# Mutating a minibinder against a Brachybacterium DUF3515 protein

The target is a DUF3515 domain-containing protein from Brachybacterium.

Target sequence: MRPAAASLAALAALACTSCATIQVPAGPDAADPACADVVRSAPRTLLDQSRHTTSSQGTLAWGSGDEAIVMRCGVTPPGPTSKMCTTLTDEHGREVDWIVEDDGSSDGVVRFTTYGRSPAIDLTVPREVAGDQPSAAALDLTEAVSGISASRNCLSVQDVQ

Starting binder: MSEENKEFLKEYIRLYRKKKEEDPEGYMDEMMKIMLKQGLDMLSEENREIIKDLKERGASKEEYEKAFRKIMKDLEKEYEEIIKEE

A model of the two together, with the target as the first chain:
């Protein structure tokens, strides 16, 4: 009996899969120095998924395959849009405004794009990873994103002075 | 007007004109929602006070639409002045 051959084959397969780089297209402003700061300060886990290197400047991923949460810093800041504009406030009172794109499907993705910050950051959150709580991923990026100043905010009539 | 508000105004007016042509029945509601959620900072103090008063009074949709048309005249004029300078 030679169980060693099966063990070697399993070991080789595991090593190959752990070396794969997740392919993520860079945003047009990924080279902005603020994006390097965002990448450096972003959390090592997001929704219990481990952070991985990606193919492009200014990008990060958590998890693997089609279920990865993907961040891109240096995307085009959103202009005027009727899409959902929401403020997320972390436990330290820091606020980040996000444009949210959600088609409501259980097997789709929710996209969060920072509003009123340049460079802008988008975050693609698969429902398969996040379930009913995709905004928790965006909320956990608050510290990293807060290093970029906001020049505009999601508003309501009550906020007008 | 700040440079950020000038850029927002330019994008807003371009979108407004596009939507008015593409969706003449729905464009006012959409553009009004965008103004209220994102664009109050580009308005003059006078026009912000008009909107604040409408909310405090619980104004009708018709009153909001009338105010929106007046505000759009002001914004289109300001847009044209900005574009002349570029």
């Amino acid at each position: 009996m030679r169980p060693a051959a099966a063990s070697l084959a399993a070991l080789a397969a595991l090593a190959c899969t752990s070396c794969a780089t997740i392919q993520v297209p860079a945003g047009p402003d990924a080279a902005d120095p603020a994006c390097a700061d965002v990448v450096r300060s972003a959390p090592r886990t997001l929704l219990d998924q481990s952070r991985h290197t990606t193919s492009s400047q200014g990008t990060l991923a958590w998890g693997s395959g089609d279920e990865a949460i993907v961040m891109r810093c240096g995307v085009t800041p959103p202009g005027p849009t009727s899409k959902m504009c929401t403020t997320l406030t972390d436990e330290h009172g820091r606020e980040v405004d996000w444009i949210v794109e959600d088609d409501g499907s259980s097997d789709g993705v929710v996209r969060f794009t920072t509003y009123g910050r340049s460079p802008a950051i988008d975050l693609t959150v698969p429902r398969e990873v996040a379930g009913d709580q995709p905004s928790a991923a965006a909320l956990d990026l608050t510290e990293a994103v807060s290093g970029i100043s906001a020049s505009r905010n999601c508003l309501s009539v009550q906020d007008v002075q | 007007m700040s440079e950020e508000n000038k850029e927002f105004l330019k994008e807003y007016i371009r979108l407004y004109r596009k939507k008015k042509e593409e969706d003449p029945e729905g464009y006012m509601d959409e553009m009004m929602k965008i103004m209220l959620k994102q664009g109050l900072d580009m308005l003059s103090e006078e026009n912000r006070e008009i909107i604040k008063d409408l909310k405090e009074r619980g104004a009708s949709k018709e009153e909001y639409e009338k105010a929106f048309r007046k505000i759009m005249k002001d914004l289109e004029k300001e847009y044209e002045e900005i574009i002349k300078e570029e």

All structures here are computed, and each outcome is a prediction from a modeled interface score, not a measurement.

## E4N

What happens when E4, on the binder's first helix, becomes a shorter, neutral asparagine?

Result: E4N is predicted to stabilize the complex and becomes the baseline. The glutamate rests against target S151, whereas the asparagine hydrogen-bonds to that residue's backbone and lies against target R152. The gain may reflect a better fit for a small, uncharged side chain.

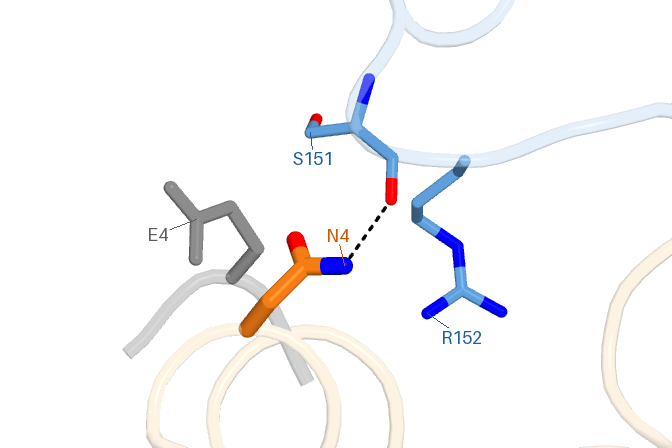
E4N beside target S151 and R152, with the old side chain in gray, the new one in orange and target residues in blue. Throughout, dashed lines are the polar contacts of just the one model drawn; the text follows the consensus of the predictions, so the two can differ.

## N5Y

How does the binder fare with tyrosine in place of the neighboring N5?

Result: N5Y is predicted to be severely damaging, so the baseline stands. N5 hydrogen-bonds to target R152, and a bulky ring may not fit there. The variant cannot be placed reliably on the target, leaving its contacts unknown.

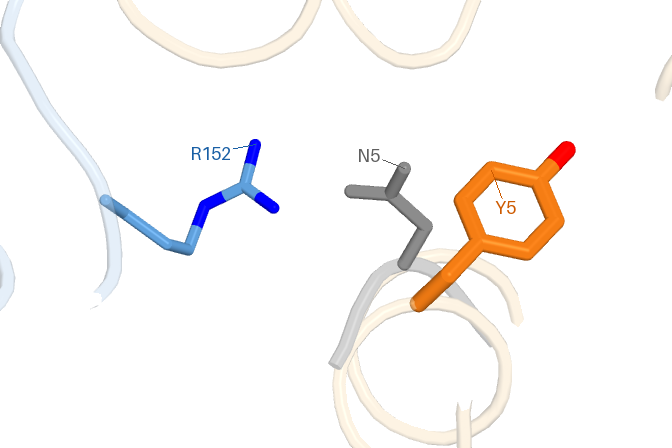
N5Y laid onto the earlier design's pose, with target R152.

## N4D/E30A

What follows from aspartate at binder position 4 together with alanine at position 30, on the second helix?

Result: This variant is far inferior by the score and is dropped. D4 still hydrogen-bonds to target S151, while A30 gives up a faint contact with target S82. The binder shifts, separating its L40 and K55 from target V160 and V157, respectively. Restoring negative charge at position 4 may contribute, but either mutation could be responsible.

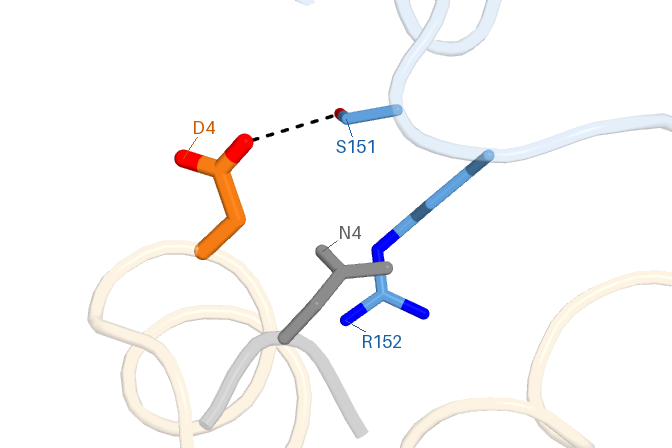
N4D with target S151 and R152.

## N5L/Q38L

What if leucines replace two binder amides, N5 and the second helix's Q38?

Result: N5L/Q38L is expected to be a much weaker binder and is set aside. In the baseline, N5 hydrogen-bonds to target R152, while Q38 bonds to the backbone of target T81 and leans on target Y115. Leucine side chains cannot form hydrogen bonds, a plausible cause, although the modeled arrangement is unreliable and the two effects cannot be separated.

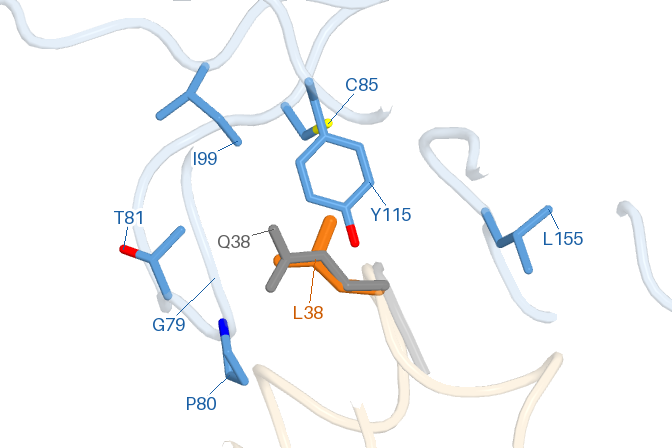
Q38L among target residues including P80, T81 and Y115.

## I51W/K52V

On the binder's third helix, what is the effect of tryptophan at 51 and valine at 52?

Result: The pair is predicted to stabilize the complex greatly and joins E4N in the baseline. Before and after, position 51 only grazes target V157, and position 52 sits against target V157 and Q161. Elsewhere, binder N4 trades its bond to the target S151 backbone for one to R152. These contacts do not explain so large a gain. More nonpolar surface near target V157 may help, but neither mutation can be credited alone.

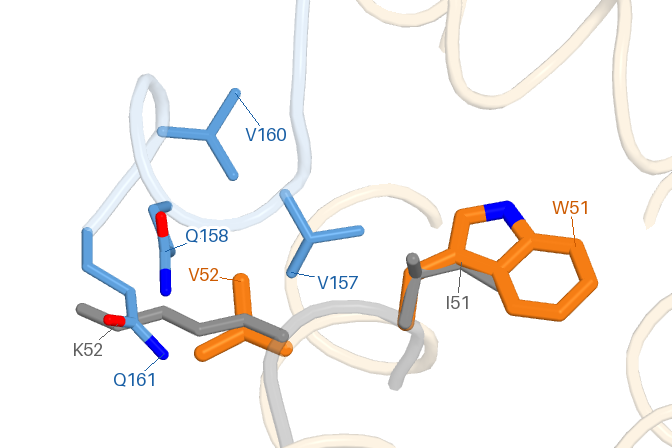
I51W/K52V with target V157, Q158, V160 and Q161.

## N5E

How does a negatively charged glutamate at binder position 5 compare with asparagine?

Result: N5E is predicted to destabilize the complex and is not kept. The hydrogen bond to target R152 dwindles to a marginal contact, and binder N4 loses its bonds to target S151 and R152. Binder D41 gains a salt bridge to R152 and binder L40 meets target V157, apparently without making up the loss. Opposite charge alone does not seem to make a good partner for this arginine.

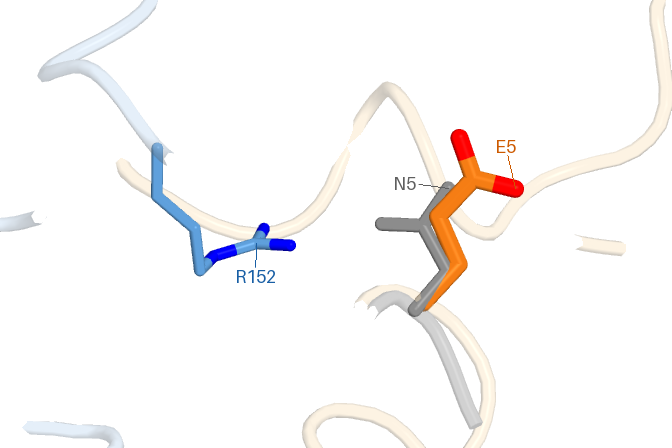
N5E with target R152.

## D41M

What does methionine do in place of D41 on the binder's second helix?

Result: By the score, D41M is far inferior, and the baseline is unchanged. D41 lightly brushes target R152 and L155, and M41 is similarly loose against target L155 and V160. Elsewhere, target R152 forms a salt bridge with binder E11 and loses its bond to binder N5, while binder N4 loses its bond to target S151. The aspartate's charge may help hold the arginine in position.

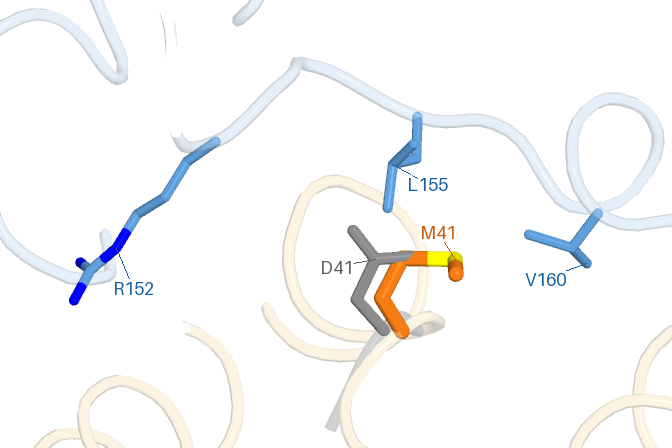
D41M with target R152, L155 and V160.

## K55Q/E56D

What comes of making K55 a glutamine and shortening E56 to aspartate on the binder's third helix?

Result: The pair is predicted to be tolerated, with no real gain, and is not carried forward. Q55 lies against target V157 as the lysine does. D56 loses the hydrogen bond to target Q161, suggesting that this bond matters little, unless the mutations offset each other.

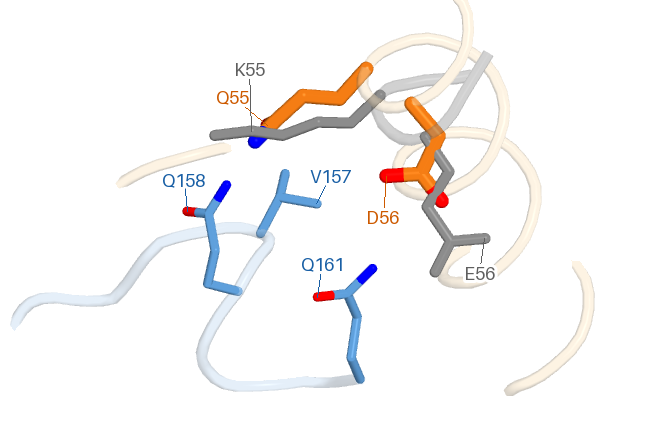
K55Q/E56D with target V157, Q158 and Q161.

## K37Q

How does the complex respond when K37, on the binder's second helix, becomes glutamine?

Result: K37Q is expected to be a much stronger binder and becomes the baseline. The main-chain hydrogen bond with target L155 remains, and the new side chain bonds to the backbone of target T81, K83 and C85 while nestling against C85. An amide both donates and accepts hydrogen bonds, which probably suits this stretch of backbone better than lysine, a donor only. Binder K33 and Q38 also gain bonds to the backbone of target S82 and G79, respectively.

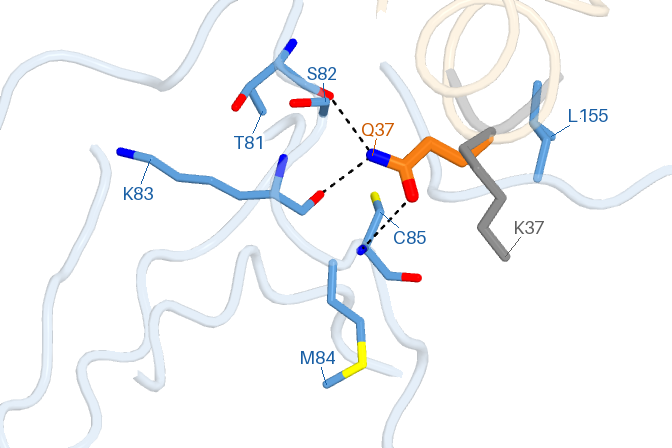
K37Q with target T81 through C85 and L155.

## N4S

What changes with a smaller serine at binder position 4?

Result: N4S is about level by the score, so N4 stays. Serine still hydrogen-bonds to target R152 but no longer to target S151, so the latter bond appears dispensable.

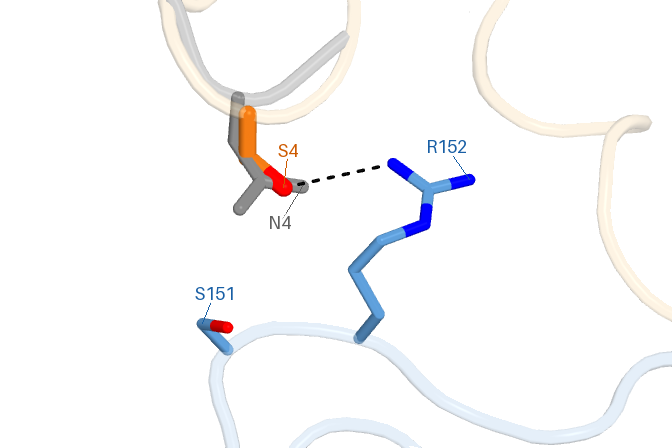
N4S with target S151 and R152.

## Q37L

What if binder position 37 carries leucine, similar in size to glutamine but nonpolar?

Result: Q37L is predicted to destabilize the complex sharply and is rejected. The main-chain bond with target L155 survives, but the bonds to target T81, K83 and C85 vanish, as does the one from binder Q38 to target G79. Since lysine also falls short, the amide itself seems to be what counts.

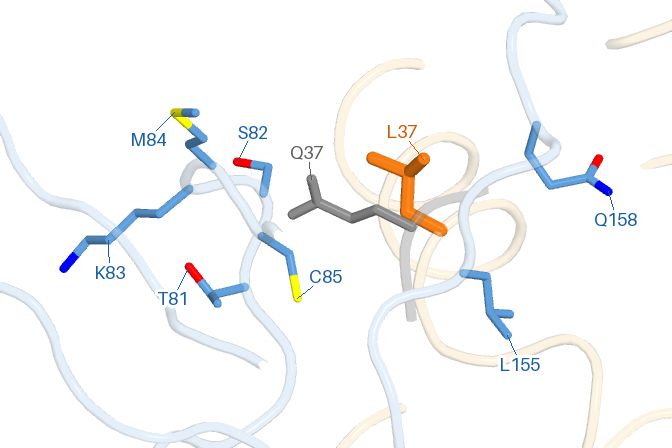
Q37L with target residues including T81, K83, C85 and L155.

## K55H

How does histidine compare with lysine at binder position 55?

Result: Predicted binding is essentially unchanged, and the baseline keeps K55. Histidine stays against target V157 and adds a hydrogen bond to target Q158. That bond may merely replace one to water, bringing little net benefit.

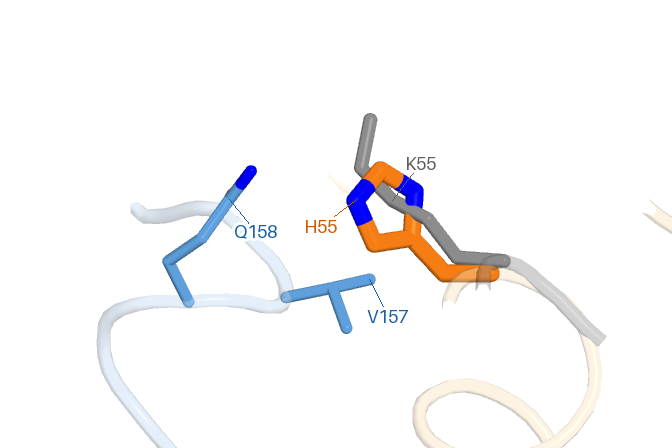
K55H with target V157 and Q158.

## L36E

What is the effect of a charged glutamate in place of L36 on the binder's second helix?

Result: L36E is predicted to be tolerated but offers no advantage, so L36 remains. Either side chain only skims target L155, S156 and V157, which probably explains the indifference. Binder L40 gains contact with target V157, while binder N4 loses its bond to target R152 and binder V52 parts from target V160.

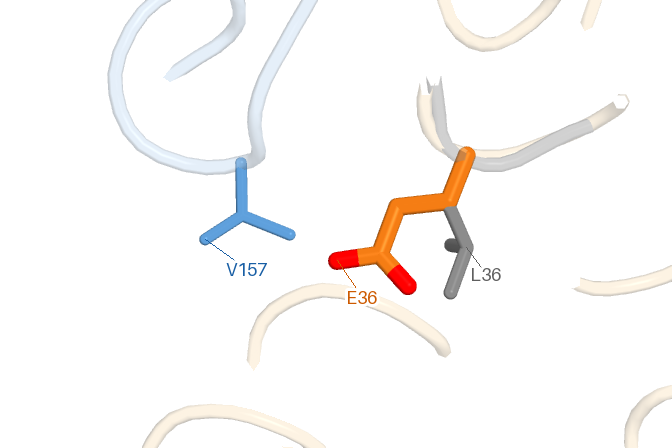
L36E with target V157.

## N4W/Q38Y

How does the binder fare with aromatic residues at positions 4 and 38?

Result: The combination is predicted to be highly damaging and is discarded. In the baseline, N4 hydrogen-bonds to target S151 and R152, and Q38 to the backbone of target G79 and T81. Large rings may crowd these sites, but there is no trustworthy model of this complex, and neither mutation is tested alone.

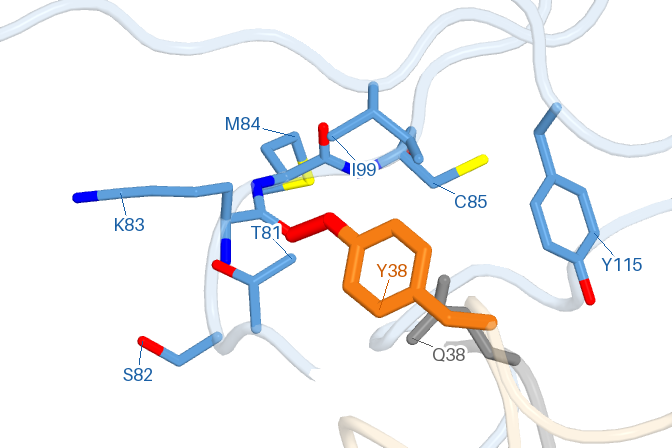
Q38Y with target T81 through C85, I99 and Y115.

## N4T

What does a branched threonine do at binder position 4?

Result: N4T is expected to bind about as well as the baseline, which is retained. Threonine rests against target R152 without the asparagine's hydrogen bonds. Being small and neutral therefore seems more important here than any particular bond.

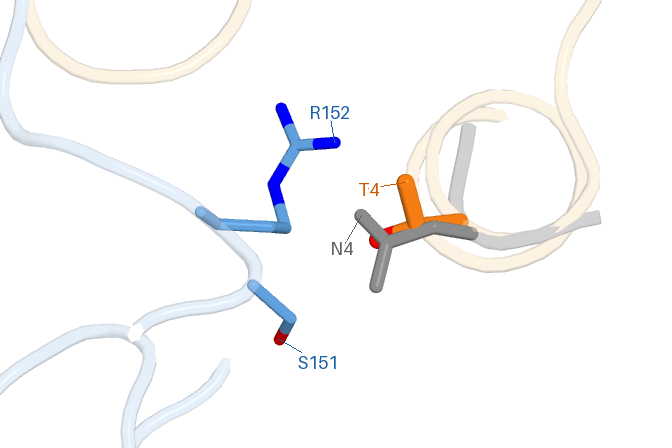
N4T with target S151 and R152.

## E4N/K37Q/I51W/K52V

The best design carries these four mutations. It is far superior to the start by the score, and its interface is modeled with confidence.

Final binder: MSENNKEFLKEYIRLYRKKKEEDPEGYMDEMMKIMLQQGLDMLSEENREIWVDLKERGASKEEYEKAFRKIMKDLEKEYEEIIKEE

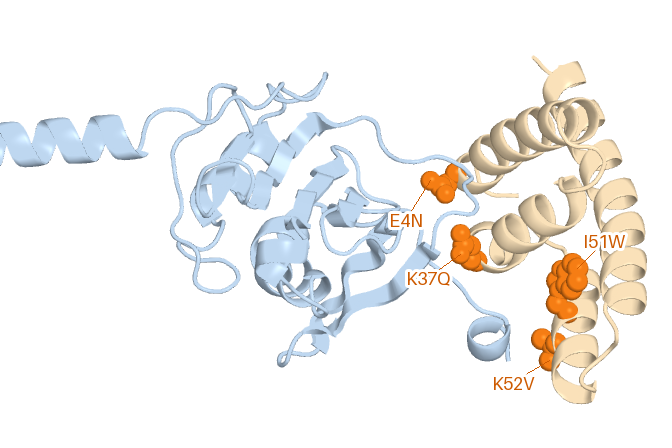
The whole final complex, with the target in pale blue, the binder in pale orange and the side chains of E4N/K37Q/I51W/K52V as orange spheres.

## What this target wants

The predictions favor glutamines at binder positions 37 and 38 that hydrogen-bond to the target backbone between G79 and C85. The evidence is direct for Q37, whereas Q38 is only ever changed alongside another residue. Nearby, binder F8, L15 and I34 cover target P80 with nonpolar side chains, though none is varied.

Around target R152, the predictions favor a small neutral residue at binder position 4 (N, S or T), asparagine at 5 and aspartate at 41. Near target V157 they favor binder W51 and V52 as a pair, while binder positions 36, 55 and 56 accept the substitutions tried.

The choices to avoid in the binder, by these predictions, are leucine or lysine at 37, glutamate at 4 or 5, tyrosine at 5 and methionine at 41. Leucine or tyrosine at 38 and aspartate or tryptophan at 4 are also suspect, on the evidence of double mutations alone.